The target is L-ectoine synthase from Gammaproteobacteria.

Target sequence (residues named without a prefix): MTLLLLSAAISAAPINLEQMVAPSDLDNIKVVPLTSNQDASQFLIYVKKSVPLHIHKEHSEMVYIVDGEGQMQLGDKTFTIKKGDFVKIDENTPHGVKVTSSQPLKVLSTQTPEYFGKDKHRVDNHE

Starting antibody Fv (heavy chain H: and light chain L:, each numbered sequentially): VH: DVKLVESGGGLVKLGGSLKLSCAASGFTFSSFAMSWVRQTPEKRLELVATISSSGRTTYHPDTMKGRFTISRDNAKNTLYLQMSSLKSEDTALYYCARIDYSQYFGMDYWGQGTTLTVSS VL: DVVMTQTPLSLPVSLGDPASISCRSSQSLNNSDTYSVLHWYLQKPGQSPKLLIYKASNRISGVPDKFSGSGSGTDFTLKISRVEAEDQGVYFCSQYRGMDITFGGGTKLEIK

All structures and binding changes here were computed by modelling each variant's interface, and none was measured.

## Variant 1: L:Val37 and L:Lys55

The first variant changed L:valine 37 to proline in CDR-L1 and L:lysine 55 to arginine in CDR-L2. The valine had packed against Pro33, and the lysine had hydrogen-bonded to that residue's backbone. Predicted binding was much weaker, and the starting sequence remained the working design. No reliable pose emerged. Proline may have distorted the loop, but the two mutations could not be separated.

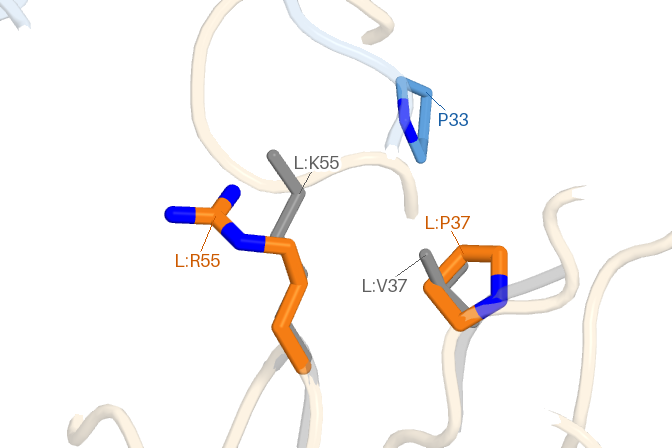
L:valine 37 to proline and L:lysine 55 to arginine near Pro33, overlaid on the earlier pose, with old side chains gray, new ones orange and target residues blue. Throughout, dashed lines are the polar contacts of just the one model drawn; some don't hold up in repeat predictions, and the text doesn't count them.

## Variant 2: L:Asn31

In CDR-L1, mutating L:asparagine 31 to histidine replaced a residue that lay against Asp27 and hydrogen-bonded to the backbones of Asp27 and Asn28. The variant underperformed badly in silico and was dropped. Its placement was uncertain, but a bulkier ring probably could not reproduce the small amide's bonds.

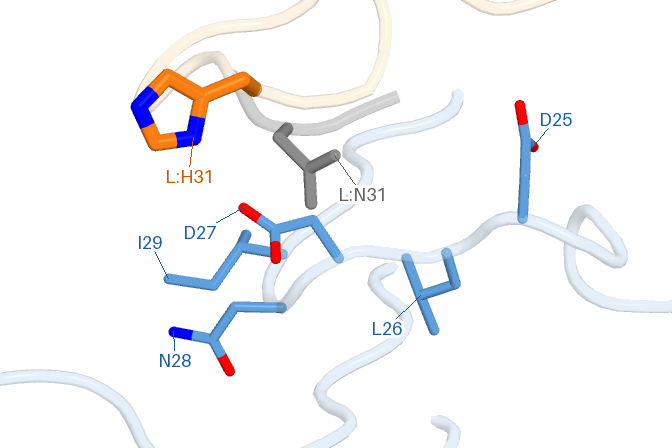
L:asparagine 31 to histidine beside target residues Asp25 through Ile29.

## Variant 3: H:Phe105

Next came H:phenylalanine 105 to tryptophan, where CDR-H3 rested on the strand formed by Pro33, Leu34, Thr35 and Ser36. This came out ahead in the prediction and became the working design. Tryptophan kept those contacts, reached Phe43 and hydrogen-bonded to the Leu34 backbone. Elsewhere, H:Ser53 gained a hydrogen bond to Glu114, while CDR-L1 lost bonds to Lys120 and Gly117. The larger ring's reach may have helped in this setting.

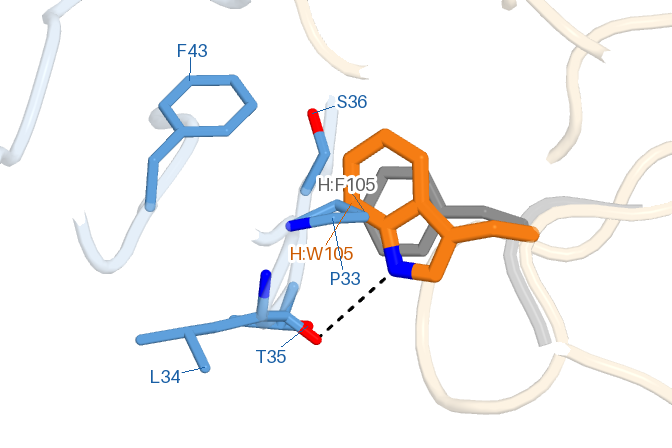
H:phenylalanine 105 to tryptophan with Pro33 through Ser36 and Phe43.

## Variant 4: H:Tyr101

Also in CDR-H3, H:tyrosine 101 to arginine replaced a ring that packed against Ser36 and Phe116, at a position whose backbone hydrogen-bonded to that of Ser36. The variant outperformed the working design by a wide margin in silico and took its place. Arginine preserved those contacts and added a salt bridge with Glu114, plus hydrogen bonds to Ser36 and the Tyr115 backbone. Its long stem apparently supplied the packing while its charged tip satisfied polar partners that tyrosine had left unused.

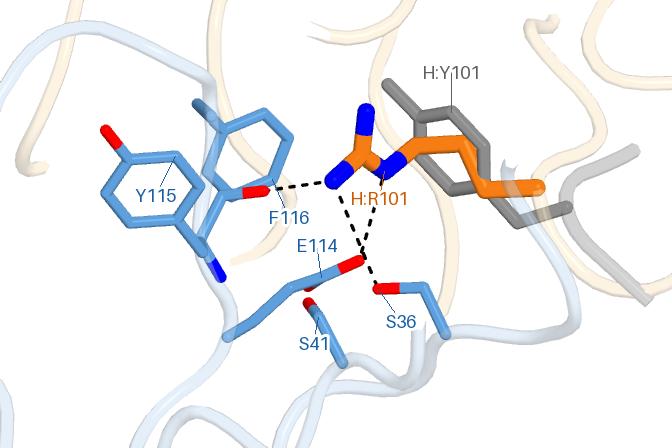
H:tyrosine 101 to arginine among Ser36, Ser41, Glu114, Tyr115 and Phe116.

## Variant 5: H:Arg101

The mutation H:arginine 101 to leucine altered the residue now linking Ser36 with Glu114, Tyr115 and Phe116. Predicted binding was weaker, so arginine stayed. Leucine retained only the packing and backbone bond at Ser36, probably because it lacked the length and charge to engage the other three.

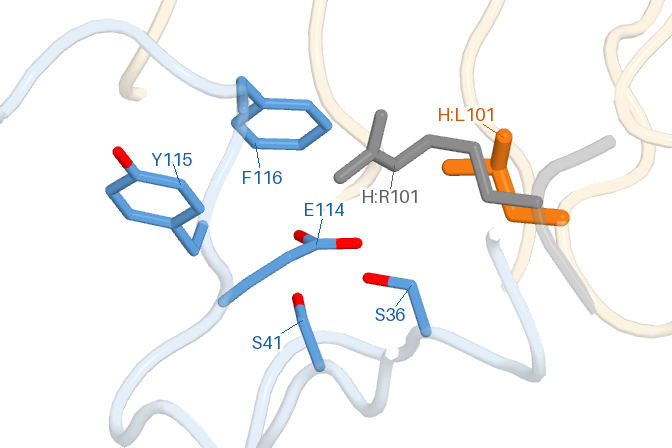
H:arginine 101 to leucine with Ser36, Ser41 and Glu114 through Phe116.

## Variant 6: H:Arg101 and H:Ser102

Here H:arginine 101 to leucine, at the Glu114 salt bridge, was paired with H:serine 102 to valine. The serine's backbone had hydrogen-bonded to Thr35. The pair came out far behind in the prediction and was discarded. The salt bridge disappeared and valine only grazed Leu34 and Thr35, although the leucine's backbone now bonded to Thr35. Since leucine alone had cost less, the branched valine probably added to the loss.

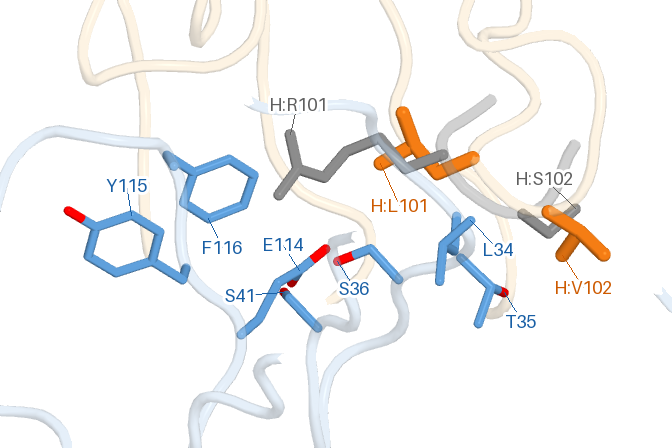
H:arginine 101 to leucine and H:serine 102 to valine near Leu34 through Ser36 and Glu114 through Phe116.

## Variant 7: H:Arg101

With H:arginine 101 to threonine, a short polar residue replaced the side chain spanning Ser36 and Glu114 through Phe116. It underperformed in silico, and arginine was retained. Threonine bonded only to the Ser36 backbone, suggesting that polarity without reach or charge was insufficient.

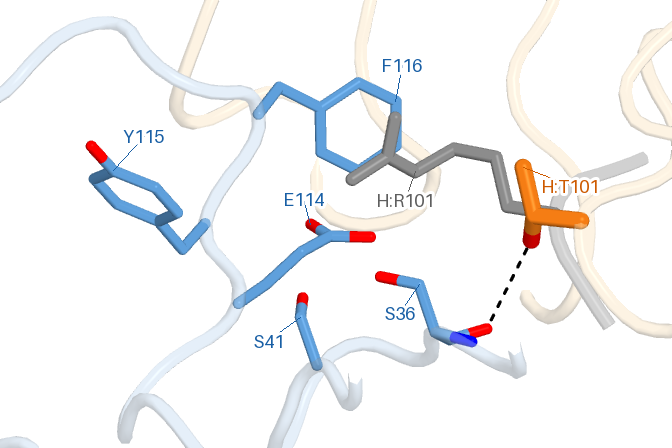
H:arginine 101 to threonine with Ser36, Ser41 and Glu114 through Phe116.

## Variant 8: H:Ser30

In CDR-H1, H:serine 30 to threonine changed a residue with no consistent target contact. Predicted binding was essentially unchanged, and the mutation was not kept. Threonine merely brushed Gln38, so the position seemed peripheral.

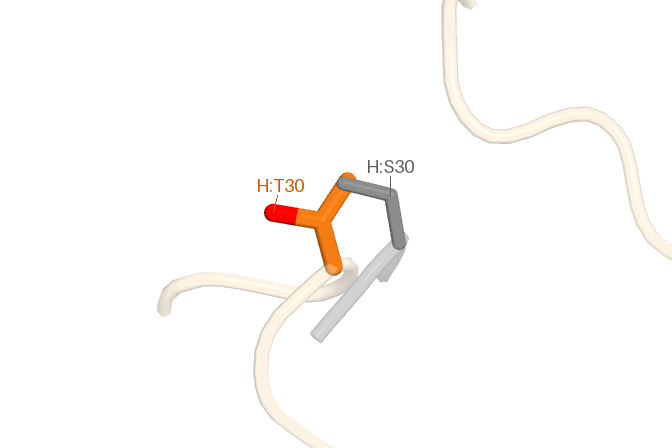
H:serine 30 to threonine, with no target residue near enough to draw.

## Variant 9: H:Ser53

The CDR-H2 mutation H:serine 53 to lysine replaced a hydrogen-bond partner of Glu114. The variant fell far behind in the prediction and was set aside. Lysine formed no salt bridge with Glu114 and lay against Asn37 and Gln38 instead. Its length or its charge near H:Arg101 may have been unfavorable, though the contacts did not explain so large a drop.

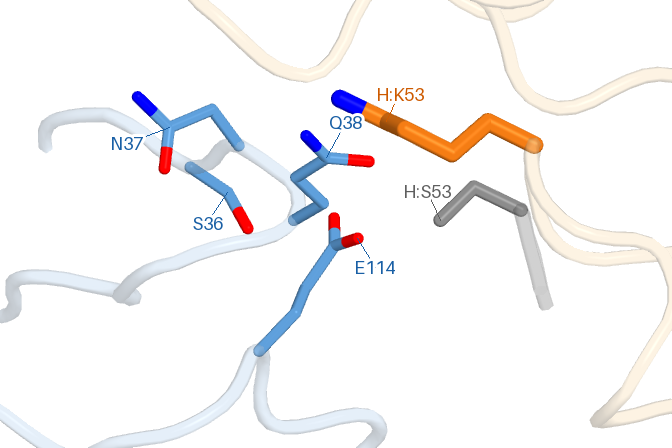
H:serine 53 to lysine with Ser36, Asn37, Gln38 and Glu114.

## Variant 10: H:Trp105

Changing H:tryptophan 105 to isoleucine removed the ring that covered Pro33 through Ser36 and Phe43 and bonded to the Leu34 backbone. Predicted binding weakened sharply, so tryptophan stayed. Isoleucine made no lasting contact, and neighboring H:Tyr104 packed against Pro33 and Leu34 instead. The strand seemed to need a broad aromatic face rather than just a hydrophobic residue.

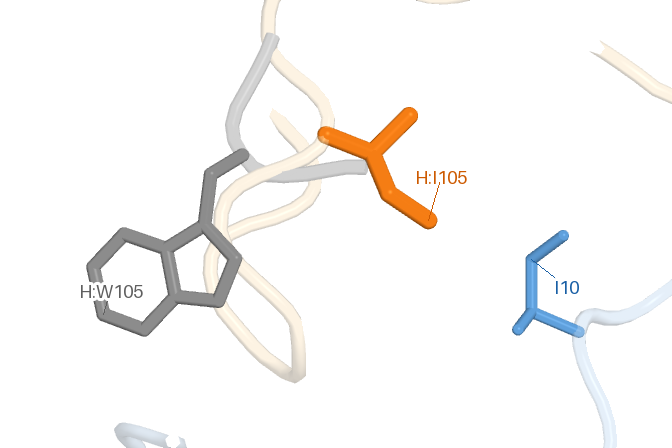
H:tryptophan 105 to isoleucine with the target's Ile10, the earlier binder overlaid on the new pose.

## Variant 11: L:Asp33 and L:Tyr35

Two CDR-L1 mutations came together: L:aspartate 33 to asparagine and L:tyrosine 35 to lysine. The aspartate had formed a salt bridge with Lys120, while the tyrosine had packed against Pro33, Phe43 and Phe116 and bonded to the Phe116 backbone. The variant greatly underperformed in silico and was rejected. No dependable pose was found. Either the lost negative charge or a lysine placed in a hydrophobic patch could have been responsible.

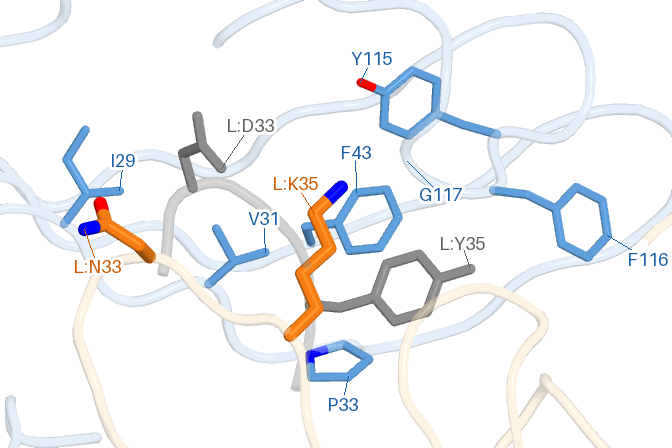
L:aspartate 33 to asparagine and L:tyrosine 35 to lysine, with target residues including Ile29, Pro33, Phe43 and Phe116.

## Variant 12: H:Ala33 and L:Thr34

This variant combined H:alanine 33 to valine in CDR-H1 with L:threonine 34 to leucine in CDR-L1. The alanine had only skimmed Phe116, and the threonine Val31 and Gly117. Predicted binding was stronger, and both mutations entered the working design. Valine packed against Phe116 and leucine against Gly117, while the H:Ser53 bond to Glu114 and the H:Trp105 contact with Phe43 were lost. Larger hydrophobic side chains plausibly filled gaps along this target loop, but neither was tested alone.

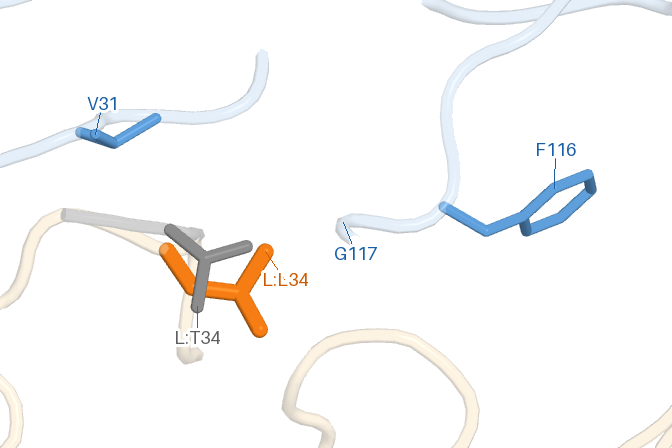
L:threonine 34 to leucine with Val31, Phe116 and Gly117.

## Variant 13: H:Trp105

The reversion H:tryptophan 105 to phenylalanine changed a ring that still lay on Pro33 through Ser36 and bonded to the Leu34 backbone. The two came out about level in the prediction, and tryptophan was kept. Phenylalanine preserved the packing without the hydrogen bond, suggesting that the bond mattered little. Tryptophan's earlier advantage may have depended on reaching Phe43.

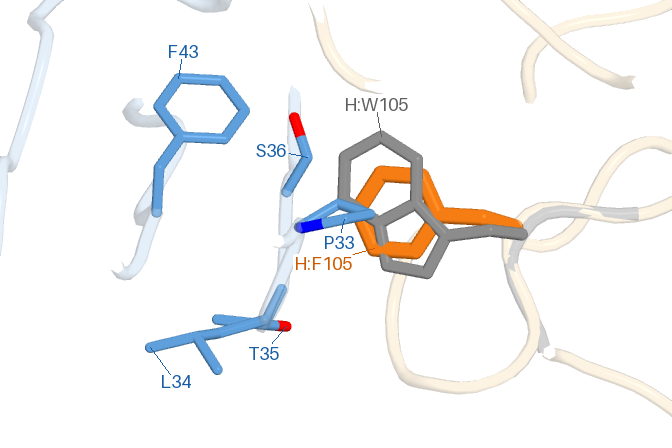
H:tryptophan 105 to phenylalanine with Pro33 through Ser36 and Phe43.

## Variant 14: H:Arg101 and H:Gln103

In CDR-H3, H:arginine 101 to asparagine accompanied H:glutamine 103 to leucine. The arginine had engaged Ser36 and Glu114 through Phe116, whereas the glutamine had no stable contact. Predicted binding was far weaker, and neither mutation was kept. The pose was unreliable. Losing arginine probably contributed, as in its other replacements, but the leucine's share was unknown.

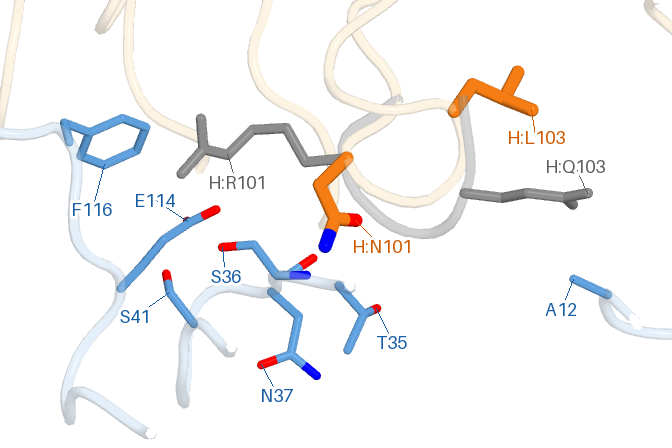
H:arginine 101 to asparagine and H:glutamine 103 to leucine, overlaid on the earlier pose, with target residues including Ser36, Glu114 and Phe116.

## What the predictions favored

The best design was variant 12, carrying H:Val33, H:Arg101, H:Trp105 and L:Leu34. Its interface was confidently modelled, and its predicted binding was much stronger than that of the start.

Final sequence: VH: DVKLVESGGGLVKLGGSLKLSCAASGFTFSSFVMSWVRQTPEKRLELVATISSSGRTTYHPDTMKGRFTISRDNAKNTLYLQMSSLKSEDTALYYCARIDRSQYWGMDYWGQGTTLTVSS VL: DVVMTQTPLSLPVSLGDPASISCRSSQSLNNSDLYSVLHWYLQKPGQSPKLLIYKASNRISGVPDKFSGSGSGTDFTLKISRVEAEDQGVYFCSQYRGMDITFGGGTKLEIK

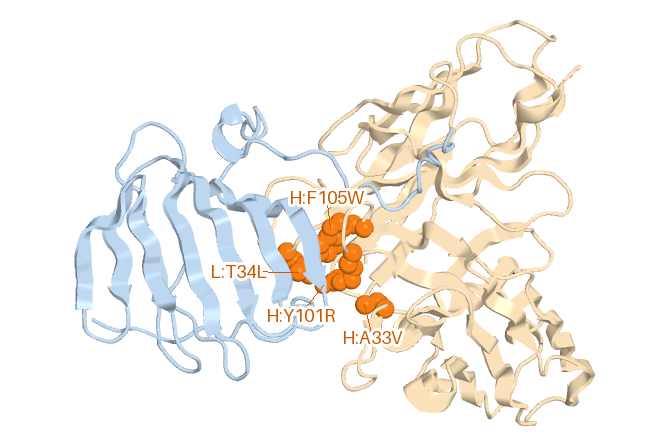
The final complex, with the target pale blue, the binder pale orange and side chains that differ from the start as orange spheres.

The predictions favored arginine at H:101, joining Ser36 to Glu114 through Phe116, and an aromatic ring at H:105 over Pro33 through Ser36. Hydrophobic packing on Phe116 and Gly117, from H:Val33 and L:Leu34, was favored as a pair. The small amide of L:Asn31 suited the backbone around Asp27 and Asn28. L:Tyr35, L:Val37 and L:Lys55 around Pro33, and L:Asp33 opposite Lys120, also appeared worth preserving, although they were only mutated in pairs.

The predictions disfavored short, uncharged residues at H:101, isoleucine at H:105, lysine at H:53, histidine at L:31 and probably valine at H:102.